The target is a bacterial cyclophilin-like fold protein.

Target sequence: MKIKITAGGRTLTATLEDNPTSRALMEKLPLTLPMMDLYGREMCYHFAEPLPTGMLTSKGYAVGDLAYWPPRHSLVILYRQNGEHFERQHMGHIDSGVGLFEGIGDTEVLFETAE

Starting nanobody (VHH), numbered sequentially along the chain: QVQLVESGGGVVQAGGSLRLSCAASGSSFEIEESAWYRQAPGNVRRLVAAIDTESGIPNYEDSVRGRFTISRDNAENTVSLQMNSLKPEDTAIYYCNVVTFNPVTYDFKRSWGQGTQVTVSS

Co-folded model of the target and the binder:
Amino acid sequence: MKIKITAGGRTLTATLEDNPTSRALMEKLPLTLPMMDLYGREMCYHFAEPLPTGMLTSKGYAVGDLAYWPPRHSLVILYRQNGEHFERQHMGHIDSGVGLFEGIGDTEVLFETAE
Amino acid sequence: QVQLVESGGGVVQAGGSLRLSCAASGSSFEIEESAWYRQAPGNVRRLVAAIDTESGIPNYEDSVRGRFTISRDNAENTVSLQMNSLKPEDTAIYYCNVVTFNPVTYDFKRSWGQGTQVTVSS
């Protein structure tokens, strides 16, 4: 499954894996989300209601990963490595260009299906 | 609402040290992240260091890694930045920042201190 992610006038593509969380996100698109730039590591949006999850992982993440963190219903874009291992639903990966988020600050991020 | 007061800024010679502190007051909200940002003359405000309240995992801007240490005192609800081996390039206004969670409204909010000047002379 492919999506487009637009922030700061730049558009990236991401590949989502087929799992309950990614399907739930796809059904909500298009979304414009006010994402917070947290920890110097991630862009984060907290859904009011939880998304469904499949298999969670606590293995290390890669820069560019998209994930869902259940405790705060959080969609996260992991744009910088800090060595943390945390339990999350892996959703997919930004194909290239995730570095645009470094220093971007809190901003709106547009998620849409790719065609 | 959270009020943030920074202290510990000043003038120091290159190679010296300073310790910044930030006290959060009046808060009834949970603090999720505590951070220090800085703004050099003619530049935008940029992250220096952040710490996750729950995990205690810090993150640093590359130019300060190994020289600066962020820490949090849970009992006093303060965040500190120990700055060692200071360089003229570290000269900036330093701002305390927190992200709070309100469990009643389910809102996350970023709040800023007023800033404290750090000047490093060569």

All structures and outcomes are computed rather than measured, and each effect comes from comparing predicted complexes.

## Trial 1: N59S

Against the target, the N59S variant is predicted to perform worse than the running best, here the starting design. N59, in the binder's CDR2, hydrogen bonds to the backbone of target Y39 and G40. Serine keeps the bond to Y39 but loses G40, probably because its shorter side chain cannot span this stretch of loop as the amide does. N59 is retained.

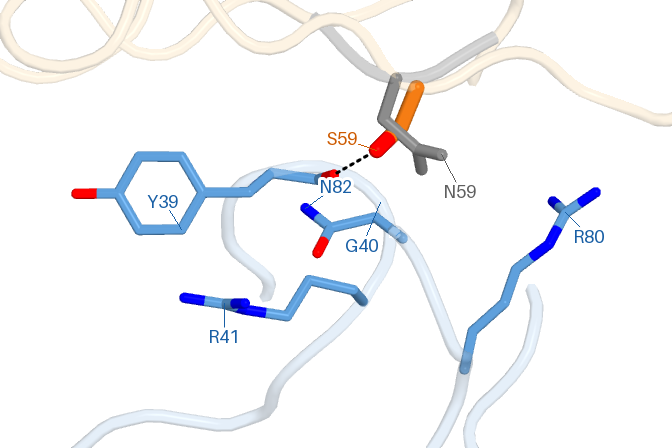
N59S near target Y39, G40, R41, R80 and N82, with the old side chain in gray, the new one in orange and target residues in blue. In every panel, a dashed line is a polar contact in that particular model; the description keeps to bonds found in a majority of the models.

## Trial 2: I57E

The I57E variant is likely to bind the target far less avidly than the running best. Binder I57, also in CDR2, rests against target N82 and E84. With glutamate, the complex cannot be modelled reliably, so the new contacts are unknown. A plausible cause is that a nonpolar contact gives way to a negative charge beside the acidic E84. The mutation is discarded.

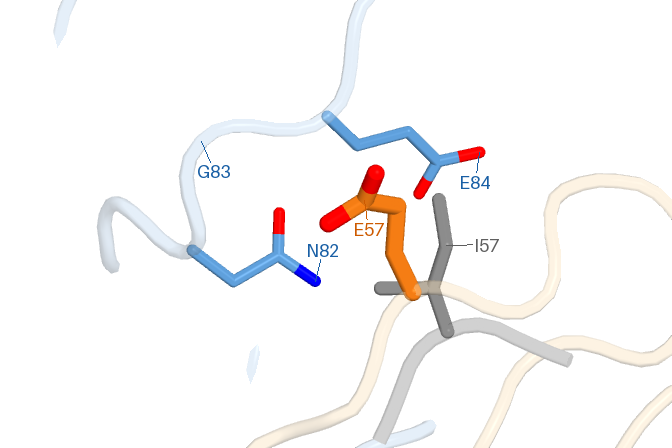
I57E, shown with target N82, G83 and E84.

## Trial 3: N59D

With N59D, the binder likely ranks far below the running best. No dependable binding arrangement emerges to compare with the hydrogen bonds from N59 to the target's Y39 and G40 backbone. Aspartate is nearly the same shape as asparagine, but it is charged and cannot donate a hydrogen bond. Taken with the serine result, this suggests that the position needs both the reach and the neutral donor group of the amide. N59 stays.

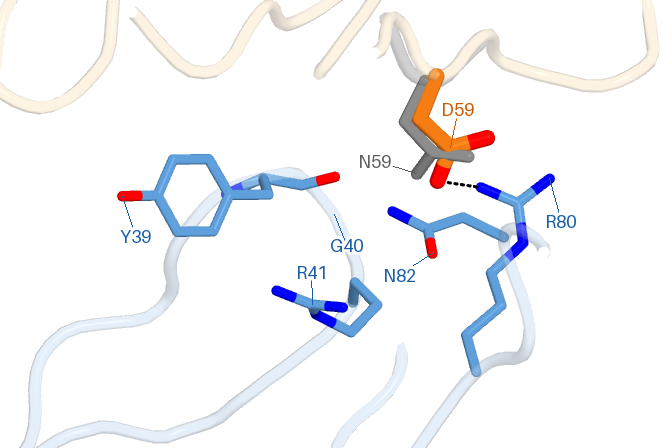
N59D beside target Y39, G40, R41, R80 and N82.

## Trial 4: F101E

Against the target, the F101E variant is predicted to perform far worse than the running best. F101, in the binder's CDR3, lies against target R72, and the position of the glutamate variant on the target is too uncertain to interpret. An acid might seem a natural partner for arginine, but R72 already pairs with binder E30 and E32. The mutation probably crowds these negative charges while removing a useful nonpolar ring, and it is not kept.

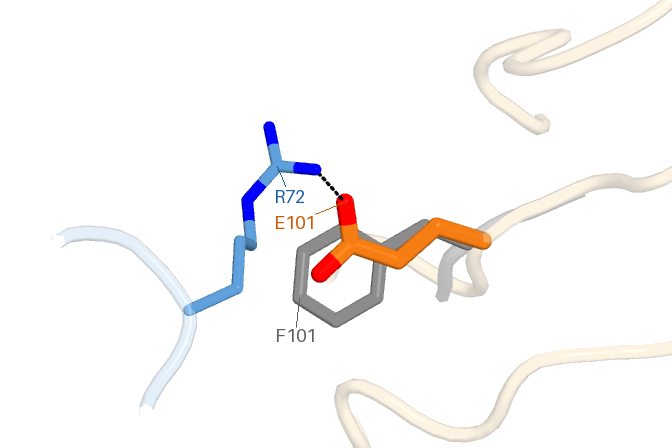
F101E with target R72.

## Trial 5: D52K

The D52K variant is likely to bind the target more avidly than the running best. In CDR2, binder D52 contacts target Y39 but holds its negative charge close to target E84. Lysine preserves the Y39 contact, lies along E84 and forms a salt bridge with it.

Turning repulsion into attraction is the likely source of the gain. It appears to outweigh the costs: K52 is near the positive target R41, binder E54 now sits near E84, and binder R110 loses contact with target M36. D52K is carried forward.

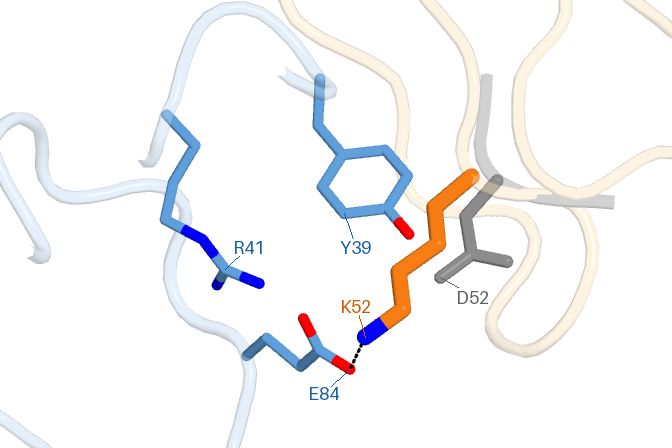
D52K among target Y39, R41 and E84.

## Trial 6: S55T

With S55T, the binder likely ranks alongside the running best. Serine and threonine at this CDR2 position each only graze target E84, so the added methyl group has little to act on. Elsewhere, binder R110 settles against target D106 and binder E54 is no longer close to E84, with no clear net effect. The running best keeps S55.

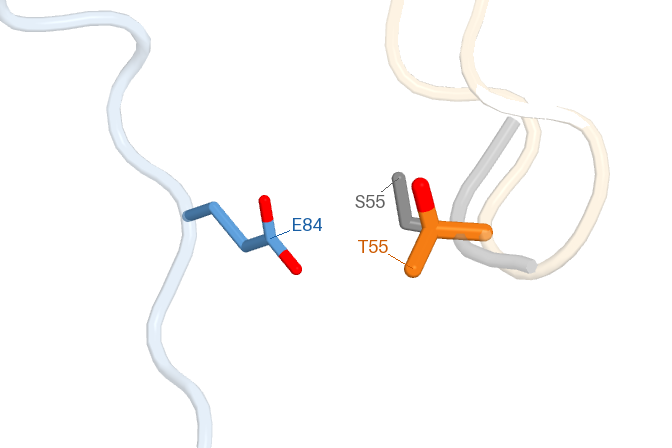
S55T next to target E84.

## Trial 7: I57D

Against the target, the I57D variant is predicted to perform worse than the running best. Aspartate gives up the isoleucine's close fit with target N82 and E84 and places a like charge near E84. Binder R110 regains target M36 and binder E54 is no longer near E84, but these shifts do not make up the loss.

Both acids tried at position 57 are therefore disfavored, consistent with repulsion by E84. Their penalties are not directly comparable, because only this trial includes K52. I57 is retained.

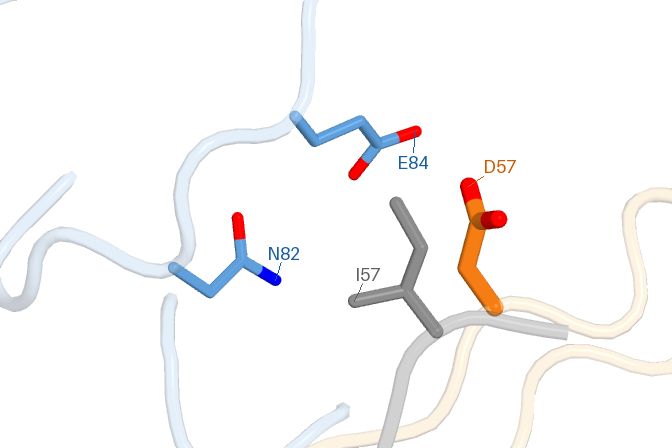
I57D, shown with target N82 and E84.

## Trial 8: E33W

The E33W variant is likely to bind the target far less avidly than the running best. E33, in the binder's CDR1, nestles against target L38 and Y39 and hydrogen bonds to the Y39 backbone. Tryptophan still touches both residues but loses that bond. Binder I57 also loses target N82, while gaining a backbone hydrogen bond to Y39. The large ring appears to be a poor substitute for a well-placed polar anchor and may disturb the neighboring CDR2. The mutation is dropped.

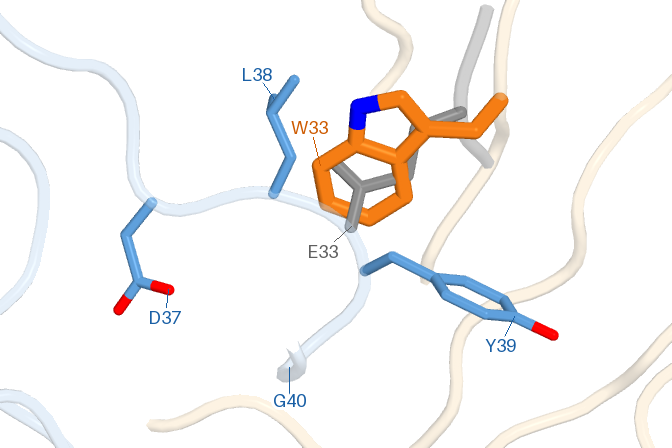
E33W beside target D37, L38, Y39 and G40.

## Trial 9: F108A

With F108A, the binder likely ranks above the running best. F108, in CDR3, presses against target H46 and R72, whereas alanine only brushes M36 and H46.

Neighboring binder residues take up the lost contacts: E32 gains a hydrogen bond to H46, F101 now meets H46, and Y106 leans on R72. Y106 does give up its hydrogen bonds to the R72 backbone and to H73. One reading is that the phenyl ring crowded this patch and that its removal lets the other side chains fit better. F108A joins D52K in the running best.

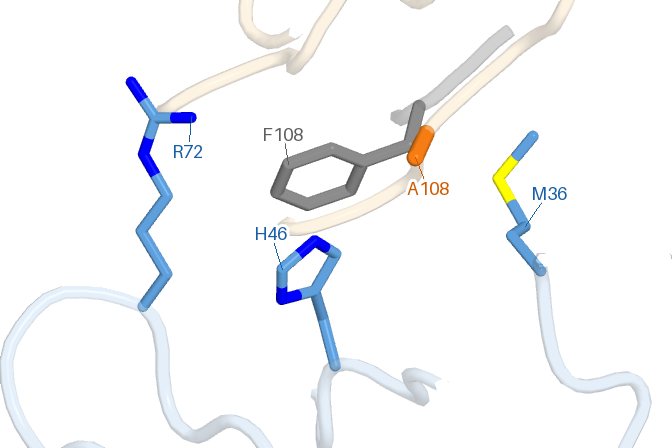
F108A with target M36, H46 and R72.

## Trial 10: I57L

Against the target, the I57L variant is predicted to perform on par with the running best. Leucine keeps the contact with target E84 but not the one with N82. In light of the acidic variants, an uncharged aliphatic side chain seems to matter more here than its exact branching or the N82 contact. With no clear gain, I57 remains.

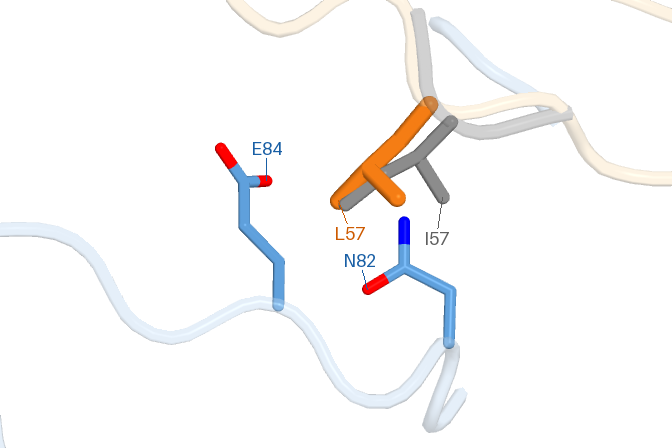
I57L near target N82 and E84.

## Trial 11: Y106L

The Y106L variant is likely to bind the target less avidly than the running best. Binder Y106, in CDR3, lies against target R72 and H73, but leucine reaches only H73. Binder E32 also loses its hydrogen bond to target H46, while A108 comes into fuller contact with target M36. A flat aromatic ring probably covers the arginine and histidine better than a smaller, branched side chain can. Y106 is kept.

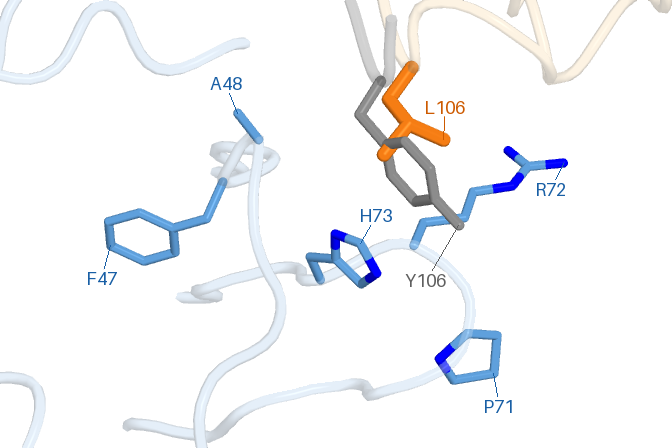
Y106L among target F47, A48, P71, R72 and H73.

## Trial 12: F101Y

With F101Y, the binder likely ranks below the running best. F101 now contacts both target H46 and R72. Tyrosine retains only R72, and the salt bridge from binder E30 to R72 disappears. The added hydroxyl may force the ring into a less suitable position. As with glutamate, a more polar side chain is predicted to serve less well than phenylalanine, which stays.

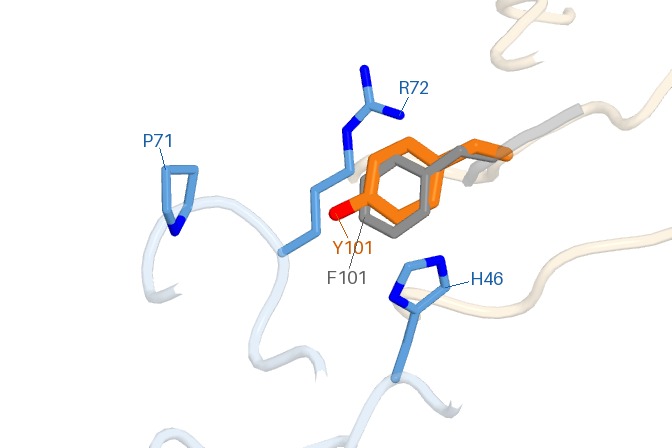
F101Y, shown with target H46, P71 and R72.

## Trial 13: E33N

Against the target, the E33N variant is predicted to perform worse than the running best. Asparagine still touches target Y39 but loses both the L38 contact and the hydrogen bond to the Y39 backbone. Although its amide can accept a hydrogen bond, the side chain is probably too short to reach as glutamate does. The penalty is milder than for tryptophan, perhaps because it adds no bulk. E33 is retained.

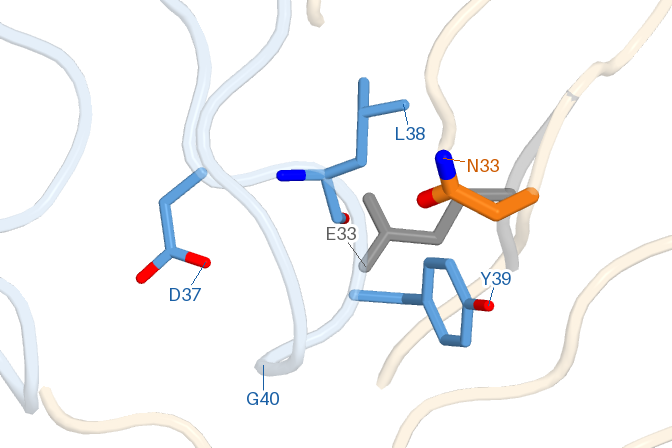
E33N next to target D37, L38, Y39 and G40.

## Trial 14: E32I

The E32I variant is likely to bind the target more avidly than the running best. In CDR1, binder E32 hydrogen bonds to target H46 and lies against R72, with which it forms a salt bridge. Isoleucine keeps only the close contact with R72.

The contacts alone do not explain the gain. Possibly the cost of stripping water from the carboxylate exceeds what its polar bonds return, especially as binder E30 already offers R72 a charged partner. E32I is carried forward with D52K and F108A.

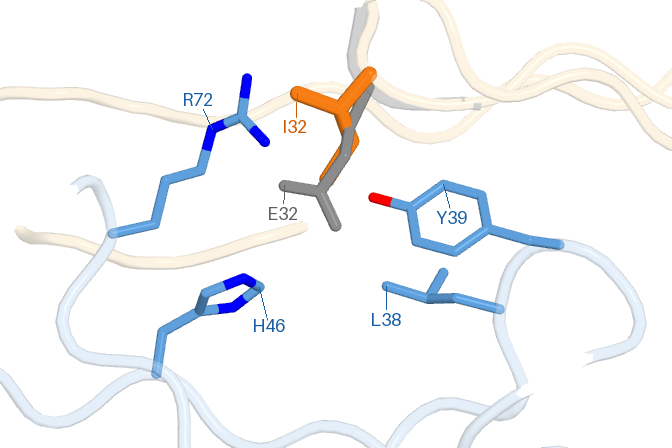
E32I with target L38, Y39, H46 and R72.

## Trial 15: E33K

With E33K, the binder likely ranks far below the running best. Lysine stays against target L38 and Y39, but hydrogen bonds to the backbone of L38 instead of Y39. In CDR2, binder K52 loses its snug contact with target E84, and I57 loses N82. The reversed charge may unsettle K52, which shares the Y39 site.

Every substitution tried at position 33 loses the side chain's bond to the Y39 backbone, which points to that bond as an important feature. E33 stays.

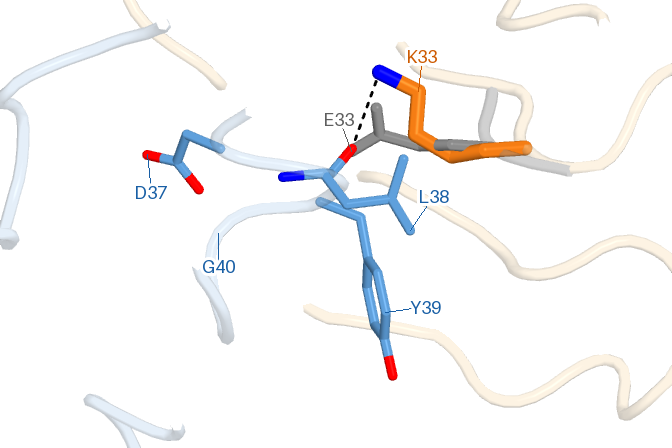
E33K beside target D37, L38, Y39 and G40.

## Trial 16: Y106W

Against the target, the Y106W variant is predicted to perform on par with the running best. Tryptophan keeps the tyrosine's contacts with target R72 and H73 and extends to H46 and A48. It also hydrogen bonds to H73 and to the backbone of F47 and R72. Why this broader footprint brings no clear gain is not evident from the contacts. Together with the leucine result, it suggests that either aromatic ring suffices. Y106 is retained.

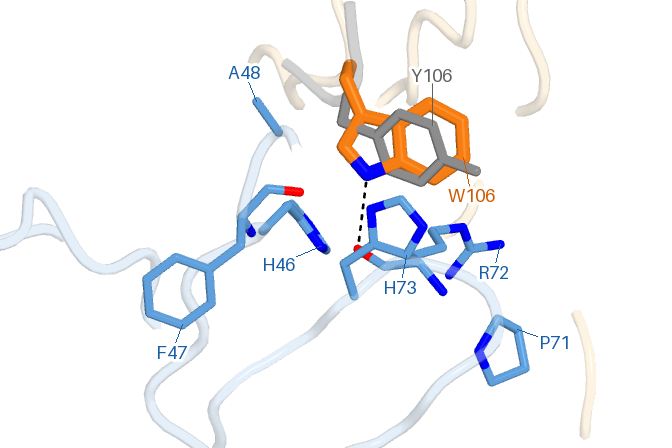
Y106W among target H46, F47, A48, P71, R72 and H73.

## The final design and the target's preferences

The best design overall is E32I+D52K+F108A. It is predicted to rank far above the starting design as a binder, and its interface is modelled with confidence.

Final sequence: QVQLVESGGGVVQAGGSLRLSCAASGSSFEIIESAWYRQAPGNVRRLVAAIKTESGIPNYEDSVRGRFTISRDNAENTVSLQMNSLKPEDTAIYYCNVVTFNPVTYDAKRSWGQGTQVTVSS

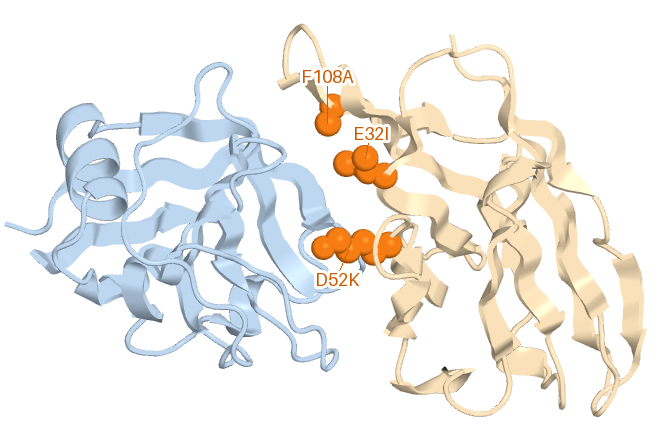
The final complex, with the target in pale blue, the binder in pale orange and the side chains that differ from the start as orange spheres.

At the target's L38–G40 segment, the predictions favor side chains with the right reach and polarity to bond to the backbone: glutamate at binder position 33 and asparagine at 59. Shorter, bulkier or differently charged replacements are all disfavored among those tried. Near target E84, they favor lysine at binder position 52 and isoleucine or leucine at 57, with acids avoided at both. Position 55 accepts serine or threonine.

Around target H46, R72 and H73, the predictions favor nonpolar and aromatic side chains without crowding: isoleucine at binder position 32, phenylalanine at 101, tyrosine or tryptophan at 106, and a small alanine at 108. Added polarity at 101 and loss of the ring at 106 are best avoided.

Other binder contacts in the final model are untested by mutation. E30 and E54 form salt bridges with target R72, and A50 meets Y39. V99 rests against M36 and L38, while R110 touches M36, bonds to the D37 backbone and pairs with D106. In the framework, D62 and the backbone of Y60 engage target R80, although binder R65 brings a like charge nearby.

Overall, the predictions favor a binder that preserves the backbone hydrogen bonds at target Y39 and G40, offers E84 a positive charge, and covers R72 with well-fitted nonpolar side chains.